Target, the bacterial hydrogenase assembly protein HupF: MCLAIPAKVIELAQDMATVEVGGVHRRISTLMVPELELGDYVITHAGFALHKVQEDDALASLELLRELTEKVPQEGTGE

Starting nanobody, numbered sequentially rather than by an antibody scheme: QVKLQESGGGLVQPGESLTLSCAVSVRIDNFNLLGWYRQAPGKQREMVASILDIGILKYLDSVKGRFTVSRDNTKNTVKLQMNSLKPEDTAIYYCNAILEEGGDAYPYWGQGTQVTVSS

Backbone model:
């Protein structure tokens, strides 16, 4: 299962963008989302942006991921 | 080392058809995006038609219903069928491909083929 992690647009040039996820930069095509602007969040696939997501939704998704990776082990409570 | 070479351009009358072909020097199975751009004098290059690896075809609005993009993985070619050509379709047409590697998109371009539709 592929989790759709939002990436933030940090650079735009014509039909390409640089996006960031967790400090990692990637170059992607903006062909599918020509209205993309700096600071927008996008869902990407294999070198291209698929669609823009609202900033609030993107930040919520990123916070949830952070919480899951910082979960404190719970022993004996079943869970 | 990825090379794209267009062919099939020429001079035609309005309403006629042309088929552009793009030969790719490597297997096209793995490309994430294959397609065609065009550039008319004094204008920016614009996307005409694209095939995405997820099976979506995307067309410039002004060519929908007239142009068809297709691929032949056996022959490593991408084709653009252009019907009902108009003078505003006059441009240099470029084959374009994107190969994703390690999370990054790598675009490749052909040298272009001239299409001229007389007015």
């Amino acid at each position: 299962m592929c989790l759709a992690i939002p990436a933030k647009v940090i650079e735009l040039a014509q039909d390409m963008a640089t996006v960031e996820v967790g400090g990692v930069h990637r170059r992607i095509s903006t062909l599918m989302v020509p209205e993309l602007e700096l600071g927008d969040y996008v869902i990407t696939h294999a070198g291209f942006a698929l669609h823009k997501v609202q900033e609030d939704d993107a930040l919520a998704s990123l916070e949830l991921l952070r919480e899951l990776t910082e979960k404190v082990p719970q022993e004996g409570t079943g869970e | 080392q990825v090379k794209l070479q267009e062919s099939g351009g020429g001079l035609v009358q309005p309403g006629e058809s042309l088929t552009l072909s793009c030969a790719v020097s490597v297997r096209i199975d793995n490309f994430n995006l294959l397609g065609w751009y065009r550039q008319a004098p004094g204008k920016q290059r614009e996307m005409v038609a694209s095939i995405l690896d997820i099976g979506i075809l995307k067309y410039l609005d002004s060519v929908k219903g007239r142009f068809t993009v297709s691929r032949d993985n056996t022959k490593n070619t991408v084709k653009l069928q252009m019907n009902s050509l108009k003078p505003e379709d006059t441009a240099i047409y470029y084959c374009n491909a994107i190969l994703e590697e390690g999370g990054d998109a790598y675009p490749y371009w052909g040298q272009g083929t001239q299409v001229t539709v007389s007015s």

All structures and outcomes below were computed, and none has been tested by experiment.

## Variant 1

Asp53→Phe + Gly103→Asp was scored against the starting design, the first parent. Predicted verdict: loss. In the parent, Asp53 of CDR2 hydrogen-bonded to target His45, a bond phenylalanine cannot make, while Gly103 of CDR3 grazed target Arg26 and Arg27. The variant could not be placed reliably, so neither mutation could be singled out.

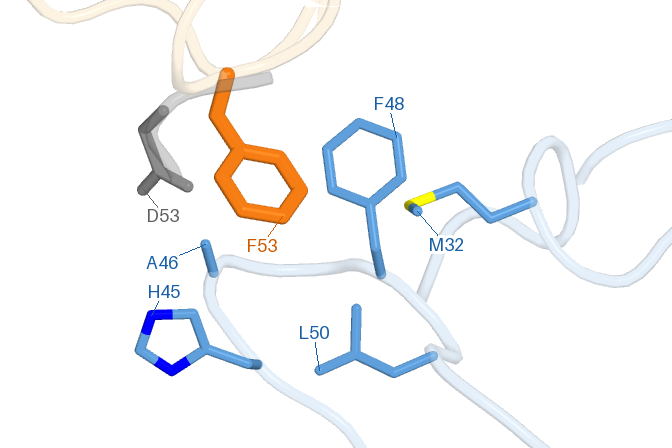
Asp53→Phe near target His45, Ala46 and Phe48, with the old side chain gray, the new one orange and target residues blue. These views use one predicted model apiece and draw its polar contacts as dashes; only those that persist from model to model count as bonds in the text.

## Variant 2

The predicted consequence of Leu33→Ser + Ala105→Ile was weakened binding. Leu33 of CDR1 had rested on target Leu31. Ala105 of CDR3 had paired backbones with the target strand at Arg27 and fitted against Ile28 and Gly47. No dependable pose emerged; serine may have offered too little nonpolar surface, or isoleucine too much bulk.

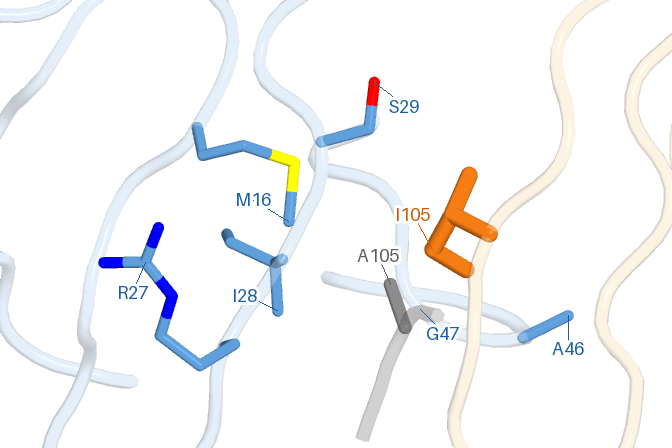
Ala105→Ile near target Arg27, Ile28 and Gly47.

## Variant 3

Modelled engagement of the target by the Ser50→Pro + Ile54→Pro variant persisted about unchanged. In CDR2, Ser50 had skimmed target Leu31, and Ile54 had lain against target His45 and Phe48. Neither proline kept a steady contact, and binder Leu33 and Met47 left Leu31. New packing, including Leu33 on target Phe48 and binder Ile98 on target Ser29, may have compensated. The parent was retained.

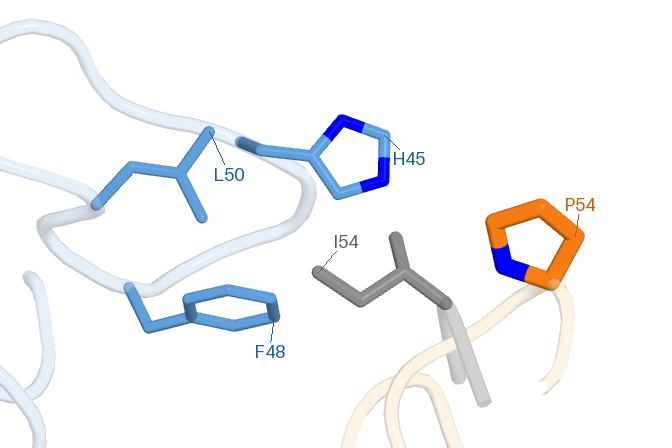
Ile54→Pro near target His45, Phe48 and Leu50.

## Variant 4

Asp104→Glu + Ala105→Pro was scored next. Predicted verdict: loss. Asp104 of CDR3 had touched target Arg26 and hydrogen-bonded to the backbone of Arg27, as had Ala105. Proline lacks an amide hydrogen and could have disrupted this strand pairing, although the variant's pose was too uncertain to tell.

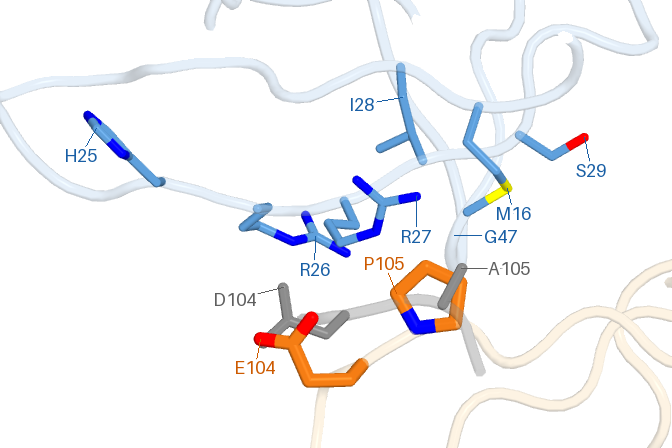
Asp104→Glu + Ala105→Pro near target Arg26, Arg27 and Ile28.

## Variant 5

For Leu33→Lys + Gly102→Ser, the computed consequence was weaker binding, with no trustworthy pose. Lysine put a charge where leucine had met the nonpolar target Leu31. Gly102 of CDR3 had hydrogen-bonded through its backbone to target Arg26, perhaps in a conformation less accessible to serine.

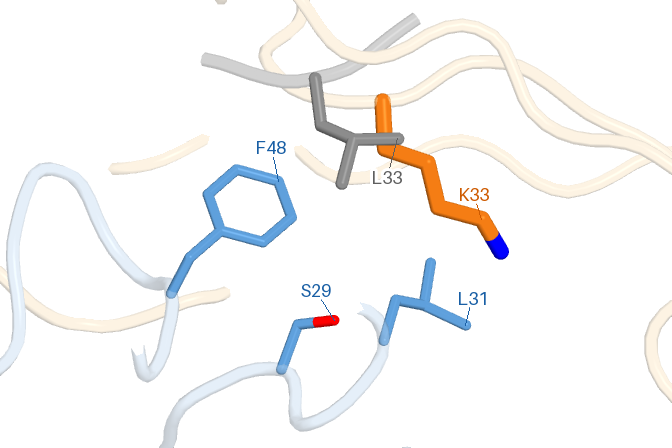
Leu33→Lys near target Ser29, Leu31 and Phe48.

## Variant 6

With Leu33→Gln + Gly103→Ser, predicted engagement waned. The variant's position on the target was unresolved. Gly103 had made only marginal contact, whereas Leu33 had packed on target Leu31, so a polar amide at 33 was a plausible but unproven cause.

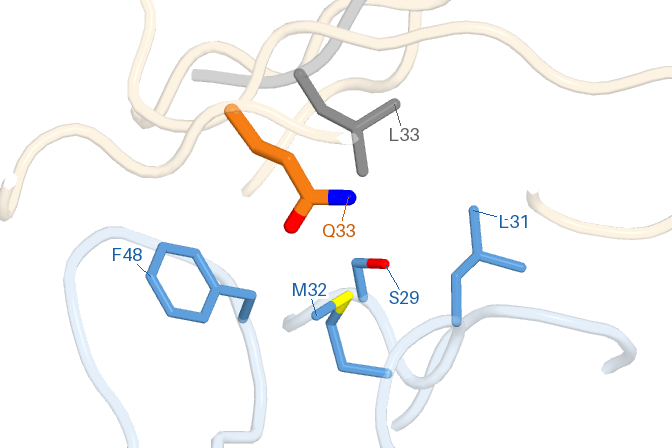
Leu33→Gln near target Leu31, Met32 and Phe48.

## Variant 7

Scoring Ile54→Thr + Ile98→Val gave a predicted verdict of gain. Thr54 only brushed target His45, giving up isoleucine's packing there and on Phe48. In CDR3, Val98 settled on target Ser29, which Ile98 had scarcely reached. Binder Leu33 moved from target Leu31 to Met32 and Phe48, while in the framework Trp109 gained contact with Leu31 and Met47 lost it. The smaller side chains may together have allowed better seating. This variant became the parent.

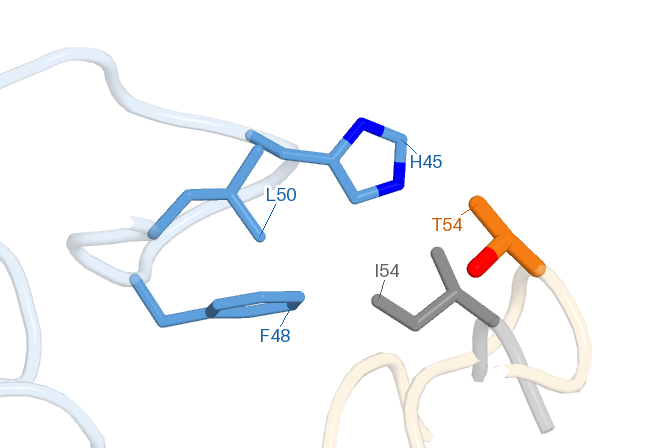
Ile54→Thr near target His45, Phe48 and Leu50.

## Variant 8

The expected consequence of Leu52→Trp + Asp53→Leu was greatly weakened binding. Leu52 of CDR2 had packed on target Met32 and Phe48, where tryptophan may have been too large. Leucine at 53 could not reproduce the hydrogen bond to target His45. No credible pose was available to separate these explanations.

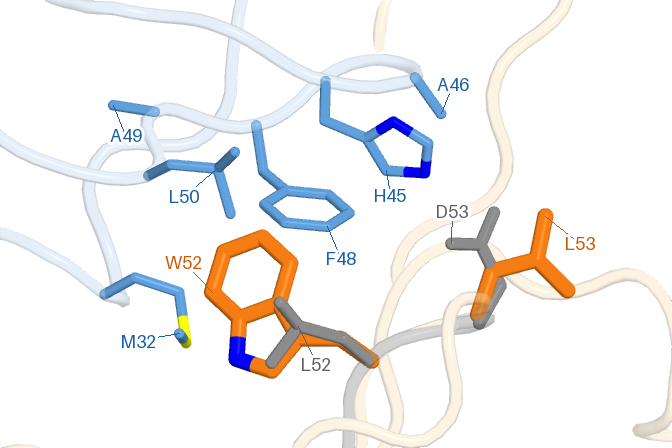
Leu52→Trp + Asp53→Leu, laid onto the parent's pose, near target Met32, His45 and Phe48.

## Variant 9

Computed engagement by the Gly103→Val + Pro107→Asn variant intensified. Unlike glycine, Val103 packed on target Arg26 and paired backbones with Arg27, in keeping with valine's preference for extended conformations. Pro107 of CDR3 had simply leaned on target Met16. Asn107 kept that contact, reached Leu31, and hydrogen-bonded to Ser29 and the Asp15 backbone.

Binder Glu100 also gained a bond to the backbone of target Gly47, while binder Asp104 lost its bond to Arg27. Either mutation could have driven the gain, and both passed into the new parent.

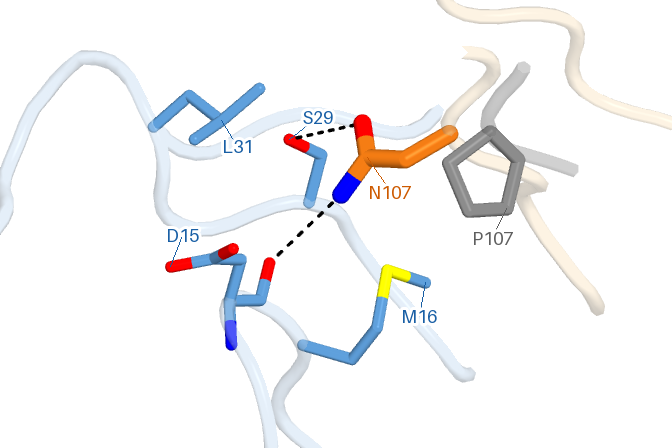
Pro107→Asn near target Asp15, Met16, Ser29 and Leu31.

## Variant 10

Leu33→Glu + Asp53→Asn was then scored. Predicted verdict: large loss. Glutamate brought a charge to the spot where leucine had covered target Met32 and Phe48, probably an unfavorable exchange. Asparagine could in principle still bond to target His45, but the model settled on no clear arrangement.

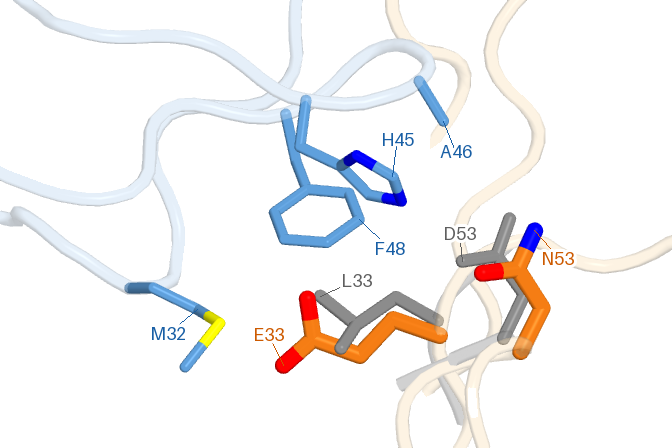
Leu33→Glu + Asp53→Asn, laid onto the parent's pose, near target Met32, His45 and Phe48.

## Variant 11

Leu33→Val + Asp104→Gln had the predicted consequence of weakening binding. Val33 still touched target Phe48 but no longer Met32, while Gln104 lay against target Arg27 as aspartate had. Binder Thr54 gained packing on target His45, and binder Asn96 lost it on target Leu31. Valine's shorter reach may have accounted for the decline.

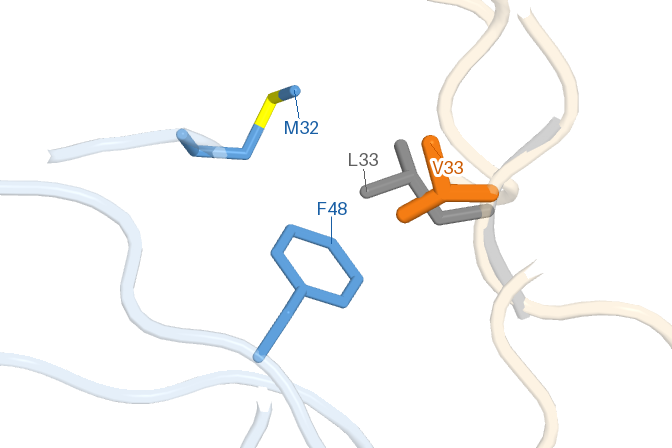
Leu33→Val near target Met32 and Phe48.

## Variant 12

For Ala105→Ser + Asn107→Ala, modelled engagement waned sharply, and no reliable pose remained. Alanine at 107 could not supply asparagine's side-chain hydrogen bonding near target Asp15 and Ser29. Serine added a hydroxyl where the methyl of Ala105 had fitted against target Ile28 and Gly47. Either change could have been costly.

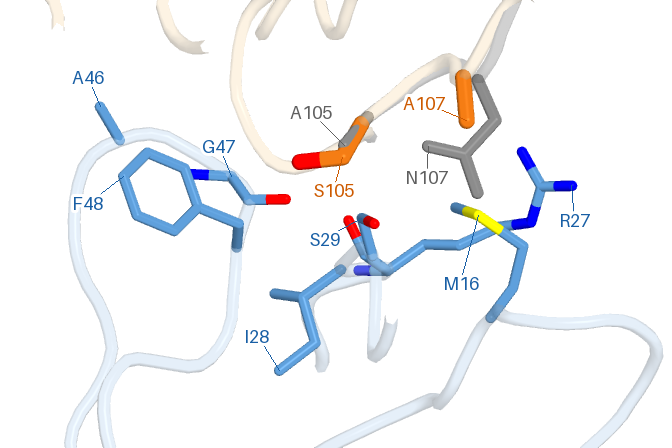
Ala105→Ser + Asn107→Ala, laid onto the parent's pose, near target Met16, Arg27, Ile28 and Ser29.

## Variant 13

When Leu33→Ile + Val98→Ile was scored, the predicted verdict was a large loss. Both mutations preserved hydrophobicity, yet the complex became ill-defined. Shape may have mattered: isoleucine branches nearer the backbone than the leucine that had met target Met32 and Phe48, and is larger than the valine on target Ser29. Earlier designs had accommodated Ile98, however.

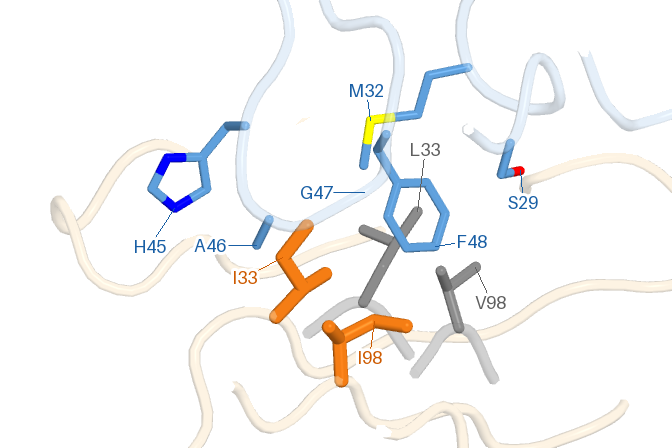
Leu33→Ile + Val98→Ile near target Ser29, Met32 and Phe48.

## Variant 14

The modelled consequence of Leu33→Phe + Thr54→His was much weaker binding. Rings replaced both the leucine on target Met32 and Phe48 and the threonine at the edge of target His45. Crowding was conceivable, but the variant could not be positioned well enough to show it.

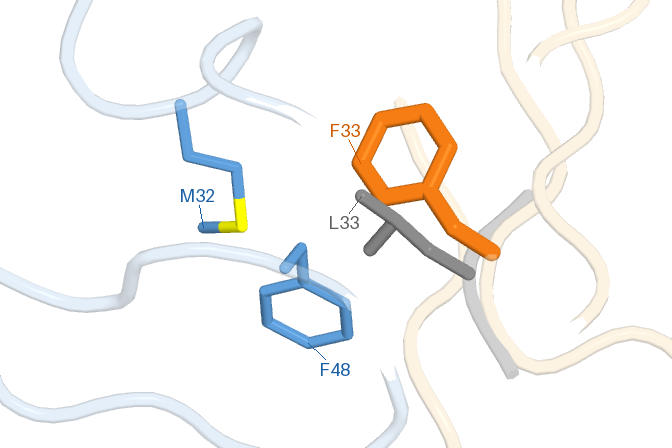
Leu33→Phe near target Met32 and Phe48.

## Variant 15

Predicted engagement by the Asn96→Ile + Asp104→His variant intensified greatly. Both CDR3 positions kept their target partners, Leu31 for 96 and Arg27 for 104. In the framework, Tyr37 gained a hydrogen bond to the Leu31 backbone, and Met47 packed on target Leu31 and Met32.

Isoleucine is a better chemical match for leucine than asparagine is, and may have consolidated this nonpolar cluster. Histidine can stack against arginine, although its contribution was not isolated. This variant became the parent.

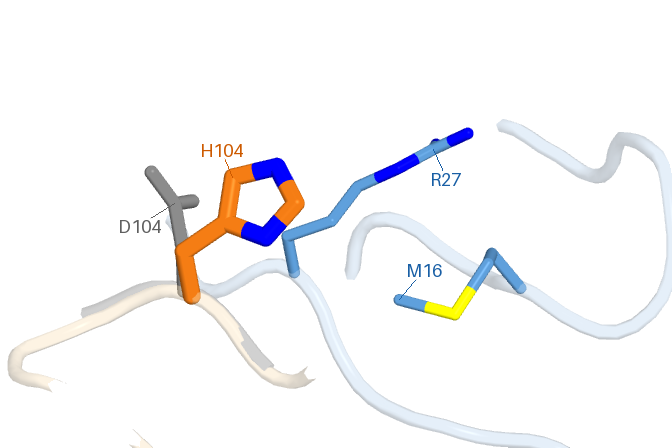
Asp104→His near target Met16 and Arg27.

## Variant 16

Leu33→Ser + Glu100→Asp was scored. Predicted verdict: large loss. Ser33 still touched target Met32 and Phe48. Asp100 of CDR3 retained glutamate's contacts with target Ala46 and Gly47 and added a salt bridge to Arg26. However, framework Arg45 lost its salt bridge to target Asp15, and Met47 left target Leu31 and Met32. Those losses and serine's small nonpolar surface may have outweighed the bridge and other new contacts.

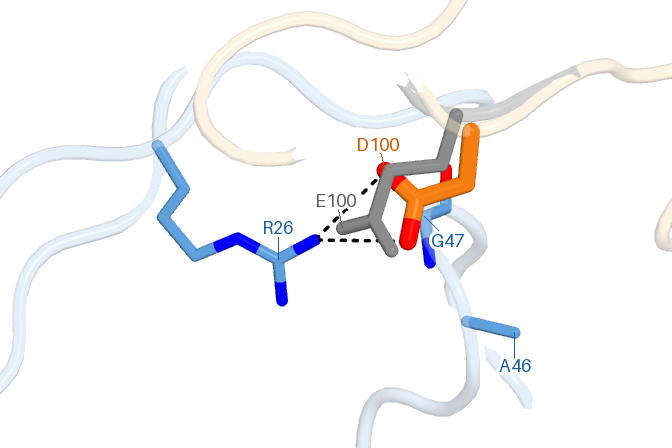
Glu100→Asp near target Arg26, Ala46 and Gly47.

## Variant 17

The computed consequence of Leu33→Pro + Val103→Gly was greatly weakened binding. Pro33 stayed on target Met32 and Phe48, but Gly103 lost the backbone pairing with target Arg27. Binder Asn32 left target Ala46, binder Met47 left target Leu31, and binder Glu100 lost its bond to target Gly47, although Ala105 gained contact with target Ser29. Proline may have distorted CDR1, or glycine loosened CDR3.

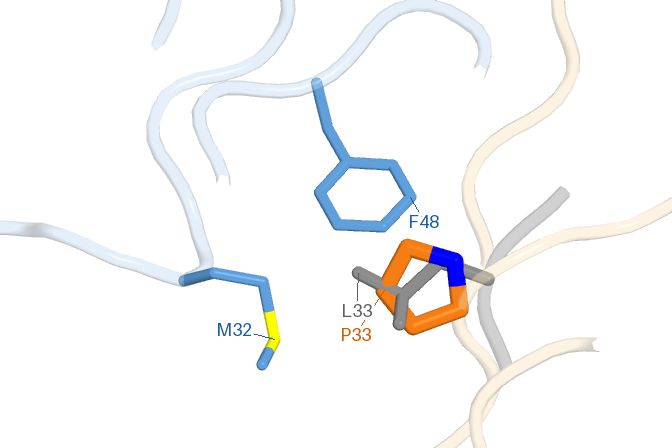
Leu33→Pro near target Met32 and Phe48.

## Variant 18

With Ser50→Trp + Val98→Thr, expected engagement waned steeply. Ser50 had only grazed target Met32, whereas Trp50 packed on Leu31. Thr98 kept valine's contact with target Ser29 and added a hydrogen bond, and binder Asn107 gained contacts with target Asp15 and Met16. Yet framework Met47 lost target Leu31 and Met32, and the bridge from binder Arg45 to Asp15 broke. The bulky indole may have displaced the framework.

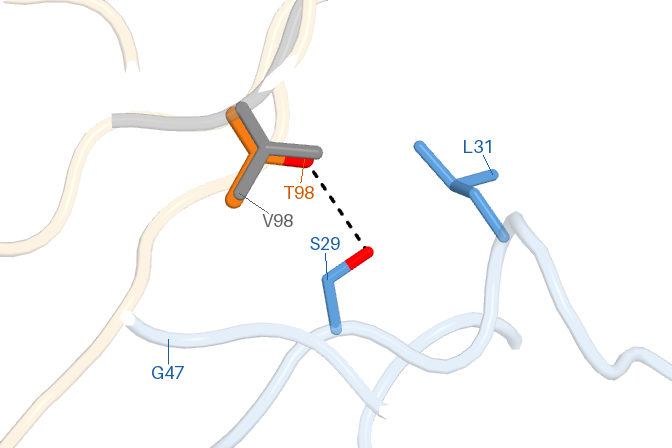
Val98→Thr near target Ser29, Leu31 and Gly47.

## Variant 19

Val103→Gly + Asn107→Ala was scored. Predicted verdict: large loss. Val103 had paired backbones with target Arg27, and Asn107 had bonded to target Ser29 and the Asp15 backbone while touching Leu31. The variant had no well-defined pose, suggesting that at least one of these residues helped anchor CDR3.

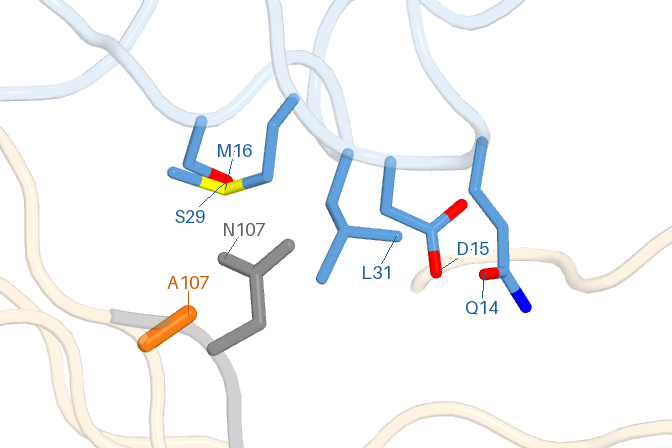
Asn107→Ala near target Asp15, Ser29 and Leu31.

## What the predictions favored

Variant 15 was the best overall, carrying Ile54→Thr + Asn96→Ile + Ile98→Val + Gly103→Val + Asp104→His + Pro107→Asn. It was predicted to bind far better than the starting design, with moderate confidence in the interface.

Its sequence: QVKLQESGGGLVQPGESLTLSCAVSVRIDNFNLLGWYRQAPGKQREMVASILDTGILKYLDSVKGRFTVSRDNTKNTVKLQMNSLKPEDTAIYYCIAVLEEGVHAYNYWGQGTQVTVSS

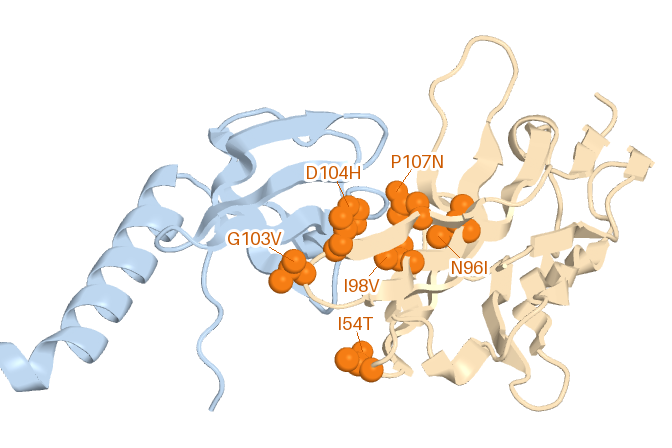
The whole final complex, with the target pale blue, the binder pale orange and side chains differing from the start as orange spheres.

The predictions favored nonpolar cover for target Leu31, Met32 and Phe48. Binder Tyr37, Met47, Ile96 and Trp109 gathered around Leu31, while Leu33 and Leu52 spanned Met32 and Phe48. Every variant that replaced Leu33 fared worse, although each carried a second mutation.

Along the target strand from Arg27 to Ser29, the favored CDR3 paired backbones through Val103 and Ala105, set His104 against Arg27 and placed a compact Val98 on Ser29. Polar side chains secured the surroundings: binder Asp53 to target His45, Glu100 to the target Gly47 backbone, Asn107 to target Ser29 and the Asp15 backbone, and framework Arg45 to Asp15. Position 54 needed little contact.

With the caveat that mutations were always tested in pairs, the predictions argued against large rings at binder positions 50, 52 and 53, replacing Ala105, and trimming Val103 or Asn107. They also disfavored adding a hydrogen bond or salt bridge at the expense of the framework's contacts with target Asp15, Leu31 and Met32.